Side-chain recognition between a minibinder and flagellar protein FlgN

A tyrosine stood among the leucines and lysines of one helix of the target, FlgN from unclassified Eubacteriales. It marked one end of a long helical site facing an 84-residue minibinder. All structures and effects described here were computed, with each verdict resting on a predicted interface rather than an experiment.

Target sequence: MELKDYKKHVLEKLDKVKSIYRNSKRQREALLSGDTEKFLRLIDKREDDIKRINELESLLINCTENYTDKEVDSIKKEIMDKYKKIQEMDRDNQQMANDLKKELYTKVKSINIGKKVINQGYNKQDIYEGGIYIDKTIGKKK

Starting binder: QKPKKRDKLKEIIKEFKKKIKKRKLSKSEKKEIEKALEEAFDALVEAEDKGELDPEEAEKLMQELFKVLMIIQSIDSNFSKIKQ

Computed backbone of the complex, before any changes:
Amino acid sequence: MELKDYKKHVLEKLDKVKSIYRNSKRQREALLSGDTEKFLRLIDKREDDIKRINELESLLINCTENYTDKEVDSIKKEIMDKYKKIQEMDRDNQQMANDLKKELYTKVKSINIGKKVINQGYNKQDIYEGGIYIDKTIGKKK
Amino acid sequence: QKPKKRDKLKEIIKEFKKKIKKRKLSKSEKKEIEKALEEAFDALVEAEDKGELDPEEAEKLMQELFKVLMIIQSIDSNFSKIKQ
């Protein structure tokens, strides 16, 4: 593969990585607003970018030439920097979602635990209420 | 029998299971989500039957739990597909 074609593939990879980075930001916004349908559409949408990145990587790995080029090195560095930012953002989103899960499970279990505590006396231990805000209308027991 | 109470939650669970099947998740990931939903369903039906939670609140809690479970599994599954 000539350097011109190699560089073209690396540039396309960067373009797709930038698209995924923007997608991850939109996923975070959807999570914060509680728009699960938008979040799942964003997950599906970036599958095409992931597929193309994996195809491009296969082409680049199969290249036998060992190119030394300042522009290529700079693009590869930018790709790696974007990967780190995407990974961190997705971990943050996963942490936020896990905190939401704990809050919801606590609500469901508190319905049953509240009955057990009344029968056996009150013991307030280890009930976690996460700081993530989902829906102001989620039920209070009446 | 009050006709909408259990039928609505059962309908919601069936729709969630259909959505889970359409997702690109592993067999164990799908089973984990389904187990969590079934456990929550049992707890919420019990609370409804005892008058401790009204049906609308139970449906909302189920929908929110499903949304969060799908988000968690979708984040994990999607990003790990990128190769160096």
């Amino acid at each position: 593969m000539e350097l011109k074609d190699y560089k073209k593939h690396v540039l396309e990879k960067l373009d797709k990585v930038k698209s995924i980075y923007r997608n991850s930001k939109r996923q975070r916004e959807a999570l914060l607003s509680g728009d699960t349908e938008k979040f799942l559409r964003l997950i599906d949408k970036r599958e095409d970018d992931i597929k193309r990145i994996n195809e491009l990587e296969s082409l680049l790995i199969n290249c036998t030439e060992n190119y030394t080029d300042k522009e290529v090195d700079s693009i590869k560095k930018e790709i790696m920097d974007k990967y780190k930012k995407i990974q961190e953002m997705d971990r943050d989103n996963q942490q936020m979602a896990n905190d939401l899960k704990k809050e919801l499970y606590t609500k469901v279990k508190s319905i049953n635990i509240g009955k057990k505590v009344i029968n056996q006396g009150y013991n307030k231990q280890d009930i976690y209420e996460g700081g993530i805000y989902i829906d102001k209308t989620i039920g209070k027991k009446k | 029998q009050k006709p909408k109470k259990r039928d609505k939650l059962k309908e919601i669970i069936k729709e969630f299971k259909k959505k889970i099947k359409k997702r690109k998740l592993s067999k164990s990931e799908k089973k984990e989500i389904e187990k969590a939903l079934e456990e929550a369903f049992d707890a919420l039906v019990e609370a409804e039957d005892k008058g401790e939670l009204d049906p609308e609140e139970a449906e909302k809690l189920m929908q929110e739990l499903f949304k969060v479970l799908m988000i968690i599994q979708s984040i994990d599954s999607n990003f790990s597909k990128i190769k160096q």

The binder's third helix ran from the region of that tyrosine, Y105, past the target's F39 and I43 to a polar patch around R46, E47 and D90. Each mutant was compared with the working design, the best obtained up to then. Edited residues always belong to the binder, and their contact partners to the target.

1. K81→R changed a third-helix lysine that formed a salt bridge with E47 and a backbone hydrogen bond to N54. The edit was predicted to be neutral and was not kept. Arginine lost the hydrogen bond but preserved the bridge, suggesting that either cation could serve.

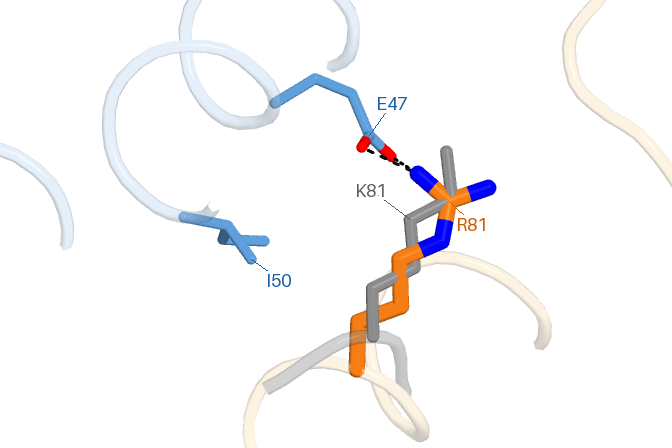
K81→R beside target E47 and I50, with the old side chain gray, the new one orange and target residues blue. Throughout, dashed lines are the polar contacts of just the one model drawn; the description keeps to bonds found in a majority of the models.

2. K67→R + N78→Q altered two third-helix residues: K67 rested on T36, while N78 lay against I43 and R46 and hydrogen-bonded to both and to E47. Predicted binding was essentially unchanged, and neither edit was retained. R67 additionally reached E37 and L40, while Q78 hydrogen-bonded to Q27 and R46, apparently exchanging one polar network for another.

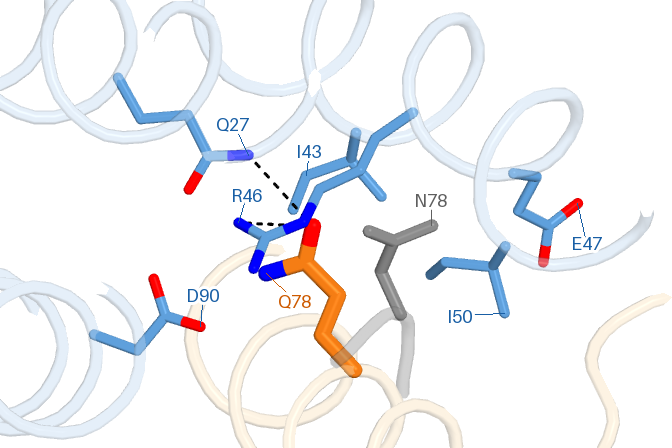
N78→Q among target Q27, I43, R46 and E47.

3. L44→E put a charge in the second helix, where leucine had only grazed V108. It was predicted to be tolerated but was not adopted. Glutamate merely brushed I111, so the position probably contributed little in this pose.

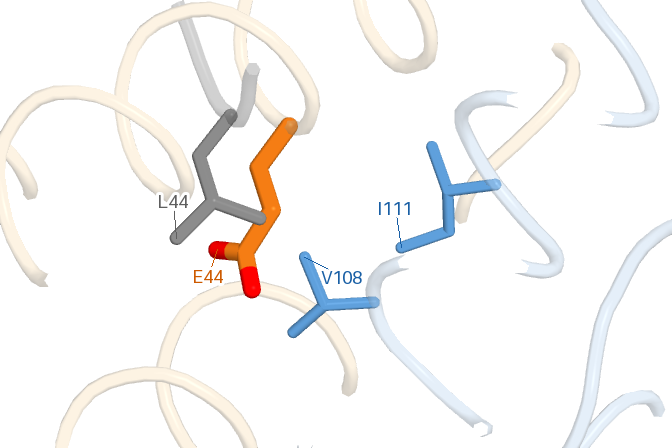
L44→E near target V108 and I111.

4. E46→Q neutralized a second-helix glutamate paired with K115. There was no appreciable predicted gain or loss, and the starting design stood. Glutamine made only glancing contact with N112, which implied that the salt bridge was dispensable.

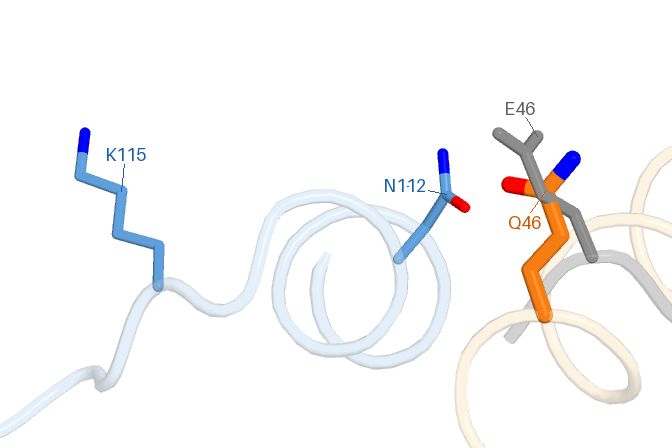
E46→Q near target N112 and K115.

5. L65→F + F79→M replaced a third-helix leucine touching L104 and Y105 and a phenylalanine touching Q87 and D90. The pair was predicted to be neutral and was set aside. In a shifted pose, F65 added V108 while M79 retained only D90, changes that may have offset each other.

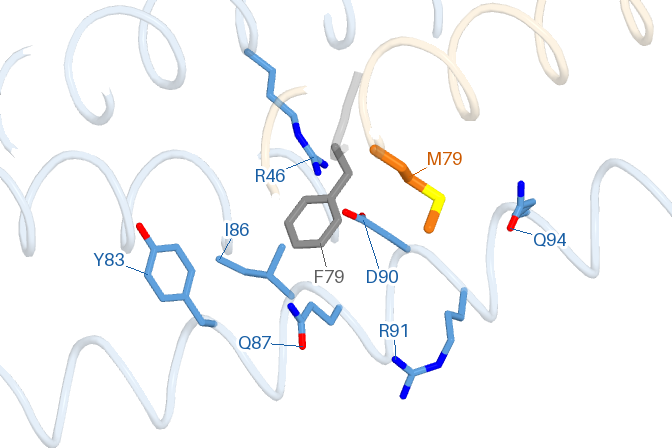
F79→M near target Q87, D90, R91 and Q94.

6. F79→D substituted a small acid for the ring lying against Q87 and D90. This too was predicted to be tolerated, leaving the working design unchanged. Aspartate scarcely reached Q94, and binder L65, N78 and K83 each lost a contact. The ring seemed unnecessary, although the contacts did not explain why these losses cost so little.

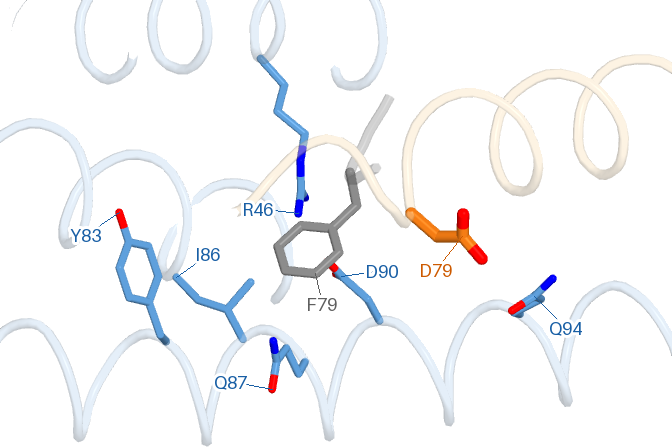
F79→D near target Q87, D90 and Q94.

7. A43→M + L53→I changed a second-helix alanine at the fringe of V108 and N112 and a loop leucine just reaching I111. Predicted binding was stronger, and this mutant became the working design. M43 lay against Y105, V108 and K109, I53 settled on I111, and the backbone of binder A36 hydrogen-bonded to Y105. Fuller nonpolar contact probably helped, though neither edit was tested alone.

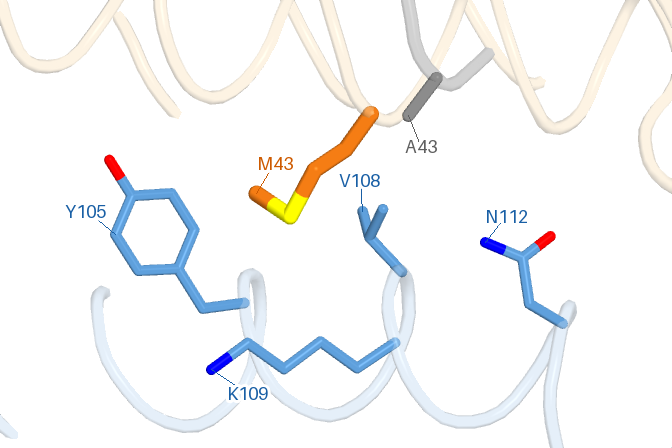
A43→M beside target Y105, V108, K109 and N112.

8. R23→H + L44→Q replaced a loop arginine salt-bridged to D44 and the leucine that now rested on V108. The result was a predicted loss, and the mutant was dropped. H23 touched L40 without bridging to D44, Q44 hardly met V108, and binder A36 lost its bond to Y105. Either the missing charge or the poorer packing could have been responsible.

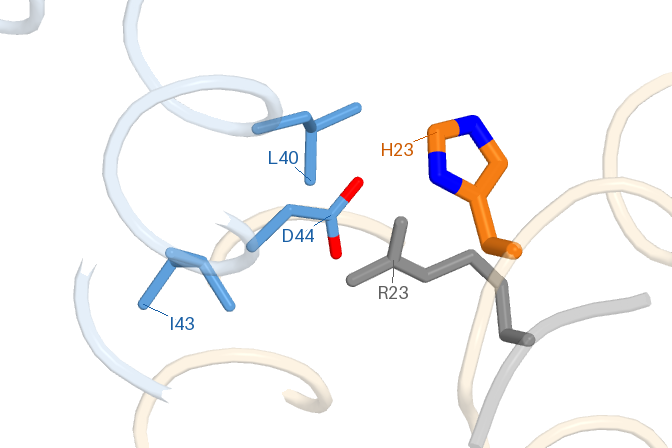
R23→H near target L40, I43 and D44.

9. N78→Q + F79→M combined edits to the asparagine contacting I43 and R46 and the phenylalanine contacting Q87 and D90. Together they were predicted to stabilize the complex, and both were carried forward. Q78 added a hydrogen bond to Q27, while M79 extended along D90, R91 and Q94. Flexible side chains may have fitted this polar patch better, but each edit had earlier appeared in a neutral mutant, and neither could be credited alone.

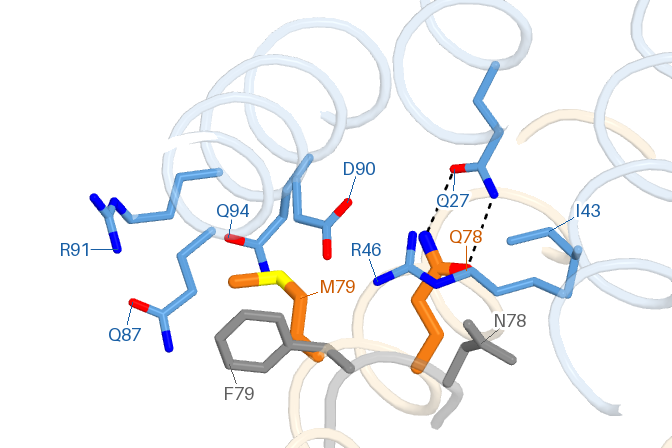
N78→Q + F79→M among target Q27, R46, D90, R91 and Q94.

10. L65→Y + I75→V changed the leucine on L104 and Y105 and a mid-helix isoleucine set against F39, N93 and Q94. The combination was predicted to be severely damaging and was discarded. Y65 lost L104, V75 lost N93, and binder A36 no longer bonded to Y105. Since phenylalanine had been tolerated at 65 in mutant 5, the added hydroxyl or the shortened side chain at 75 was a plausible cause.

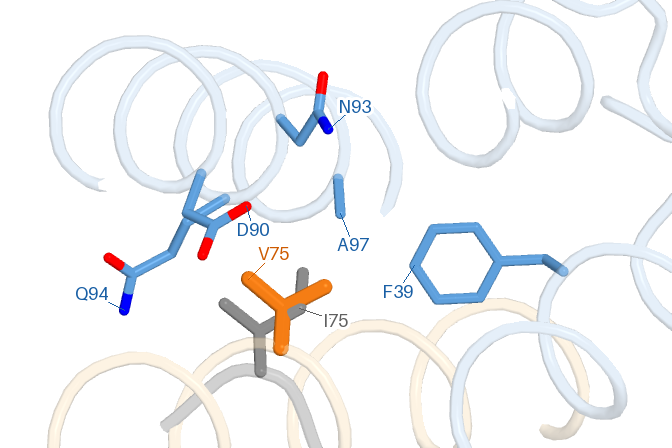
I75→V beside target F39, N93 and Q94.

11. S74→V enlarged a third-helix serine that touched I43. Predicted binding was weaker, so serine stayed. Valine touched the same residue, leaving the loss unexplained by contacts, although a β-branched side chain might have crowded this spot.

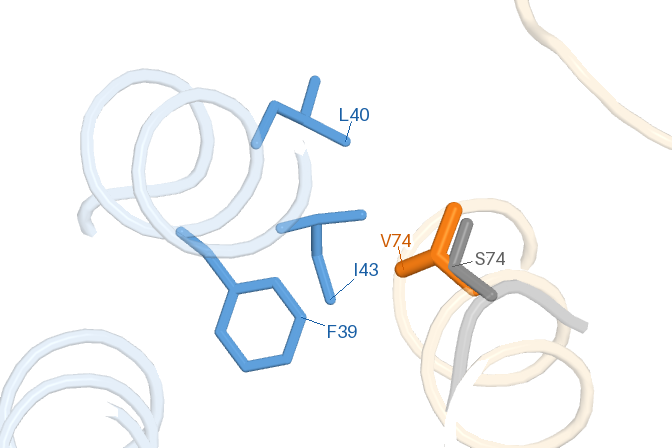
S74→V beside target F39, L40 and I43.

12. L61→F placed a ring early in the third helix, where leucine had leaned on K107. A large predicted gain made this the working design. The pose shifted and F61 met L104, Y105 and V108, probably covering that hydrophobic patch more effectively. Binder E57 gained a salt bridge with K115 and binder I82 reached I86 and Q87, whereas binder M43 and L44 left V108 and A36 lost its hydrogen bond.

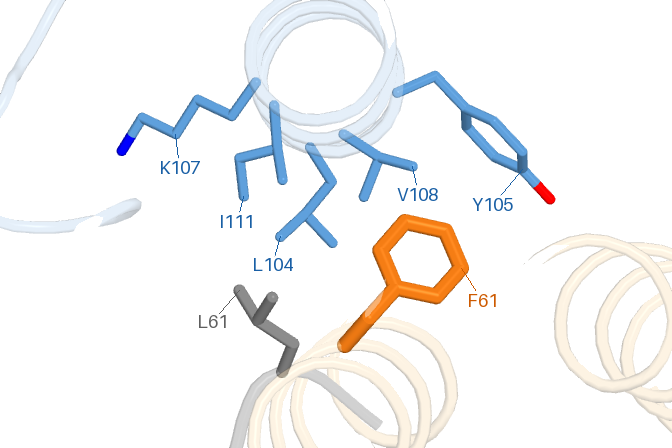
L61→F among target L104, Y105, K107 and V108.

13. R23→W + V68→Y introduced aromatics in place of the arginine contacting L40 and D44 and a third-helix valine contacting K101 and L104. They were predicted to destabilize the complex and were not kept. W23 touched both former partners without a salt bridge, and Y68 traded L104 for L100. Binder L69, M79 and I82 also lost contacts, so added bulk may have disturbed the helix's seating.

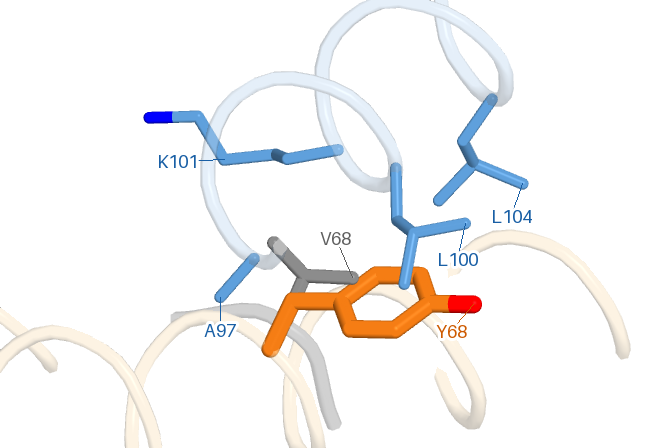
V68→Y among target L100, K101 and L104.

14. K67→R, this time alone, replaced the lysine resting on T36. It was predicted to be strongly deleterious, and lysine was retained. The mutant could not be placed reliably on the target, so no contacts explained the result. Its tolerance in mutant 2 suggested that the effect depended on the rest of the binder.

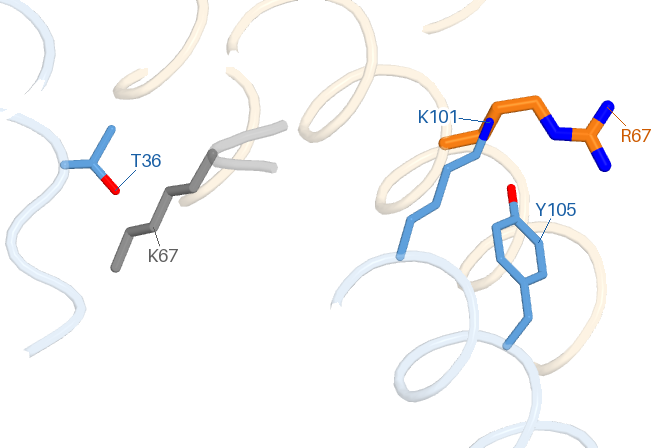
K67→R, overlaid on the working design's pose, with target T36, K101 and Y105.

15. A47→M + L69→M altered a second-helix alanine with no consistent partner and a third-helix leucine lying on K101. Predicted binding was much weaker, and both edits were dropped. Again the binding arrangement was uncertain, which left the cause and each edit's share unknown.

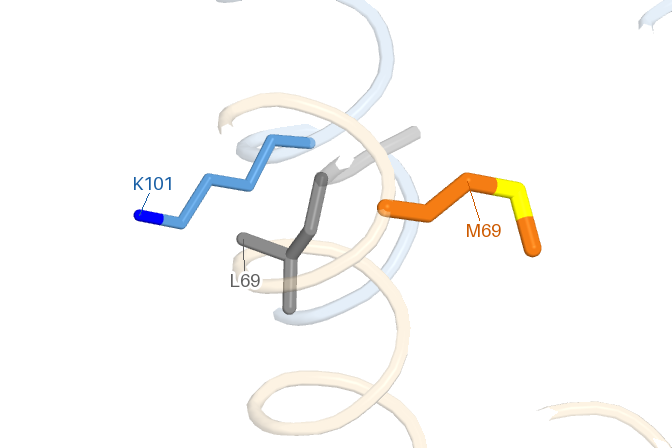
L69→M, overlaid on the working design's pose, with target K101.

16. I20→V + K67→R shortened a first-helix residue lacking regular target contact and again replaced the lysine on T36. A large predicted loss ruled out the pair. V20 remained out of contact, R67 hydrogen-bonded to T36 and the backbone of G34, and binder I82 lost Q87. The new bonds did not account for the outcome, but mutant 14 made the arginine the likelier cause.

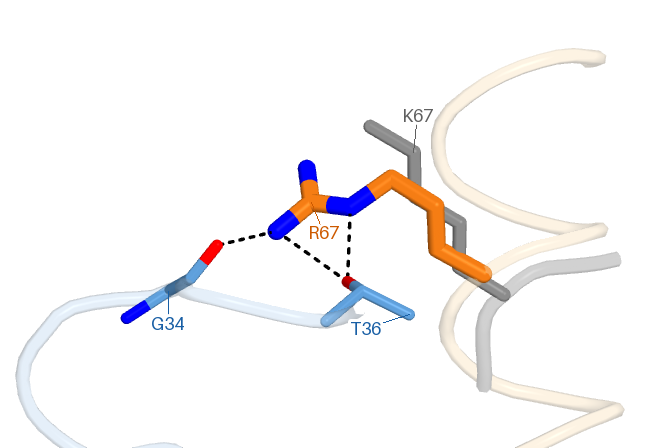
K67→R beside target G34 and T36.

17. R23→F + Q78→R replaced the arginine on L40 and D44 and the glutamine that bonded to Q27 and lay against I43 and R46. The mutant was predicted to be highly damaging and was abandoned. F23 kept only L40, while R78 gave up Q27 and R46 for a salt bridge with E47. The pose moved and binder E57 lost K115, so one new ion pair apparently failed to repay several broken interactions.

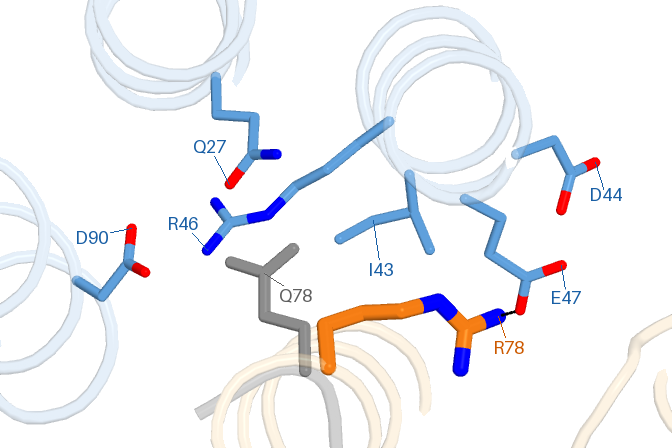
Q78→R among target Q27, I43, R46 and E47.

18. G51→P + K67→M changed a loop glycine skirting K115 and N119 and the lysine on T36. These edits were predicted to destabilize the complex greatly, and the working design stood. P51 had no lasting partner, while M67 spread over L31, G34, T36 and F39. In the altered pose, binder E57, F61 and V68 lost K115, Y105 and L104, respectively. A stiffened loop or the repacking at 67 could have displaced the helix.

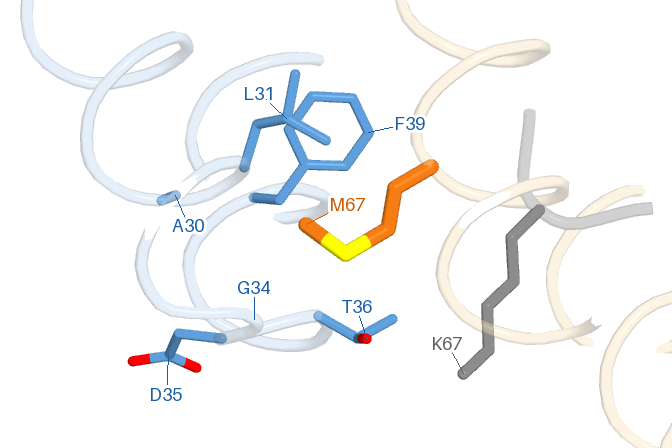
G51→P's companion edit, K67→M, among target L31, G34, T36 and F39.

19. V68→L + S77→N enlarged the valine on K101 and L104 and a third-helix serine with no fixed partner. The pair was predicted to be tolerated but was not adopted. L68 exchanged L104 for L100, N77 brushed E47, and other contacts gained and lost seemed to balance. Tyrosine had made the same exchange in mutant 13, so leaving L104 probably did not explain that loss by itself.

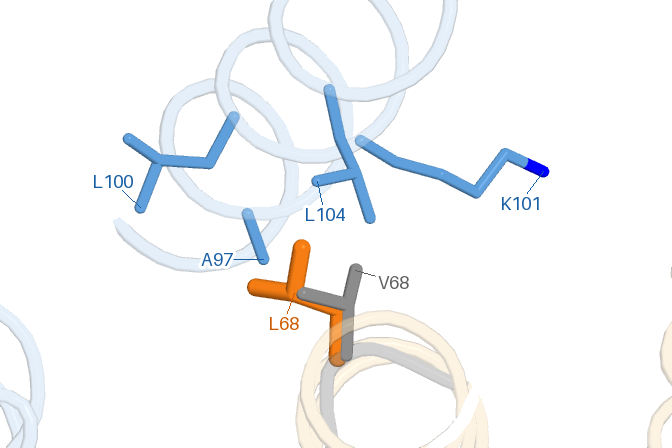
V68→L among target L100, K101 and L104.

The best design was mutant 12, carrying A43→M + L53→I + L61→F + N78→Q + F79→M. Its interface was modelled with confidence, and its predicted binding was much stronger than that of the starting binder.

Final binder: QKPKKRDKLKEIIKEFKKKIKKRKLSKSEKKEIEKALEEAFDMLVEAEDKGEIDPEEAEKFMQELFKVLMIIQSIDSQMSKIKQ

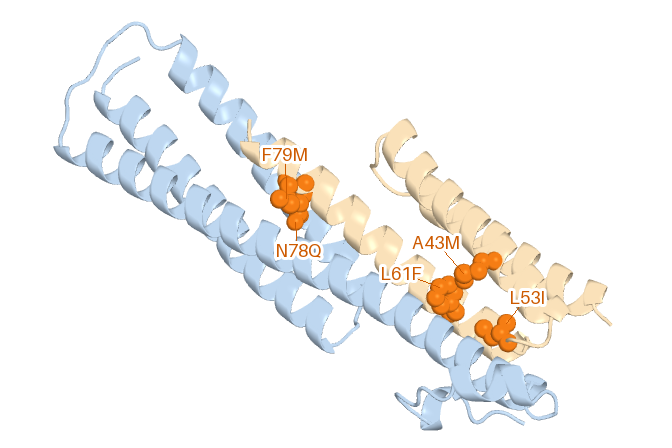
The final complex, with the target pale blue, the binder pale orange and side chains differing from the start as orange spheres.

The predictions favored a third helix with a nonpolar face along the site. The clearest preference was for phenylalanine at binder position 61, against target L104, Y105 and V108, with binder M43 and L65 also on Y105. Aliphatic residues at binder positions 68, 71, 72 and 75 covered target L31, F39, A97 and K101, although 71 and 72 were never varied. At the polar end, binder Q78 and M79 were favored as a pair, and a cation at 81 served target E47.

The predictions disfavored valine in place of the small binder S74 and, in the later design, arginine in place of binder K67. Every mutant that removed binder R23, the partner of target D44, had weaker predicted binding, though each carried a second edit. The same caveat applied to tyrosine at 65 or 68, valine at 75, arginine at 78, proline at 51 and methionine at 47, 67 or 69, all best avoided in the combinations tested.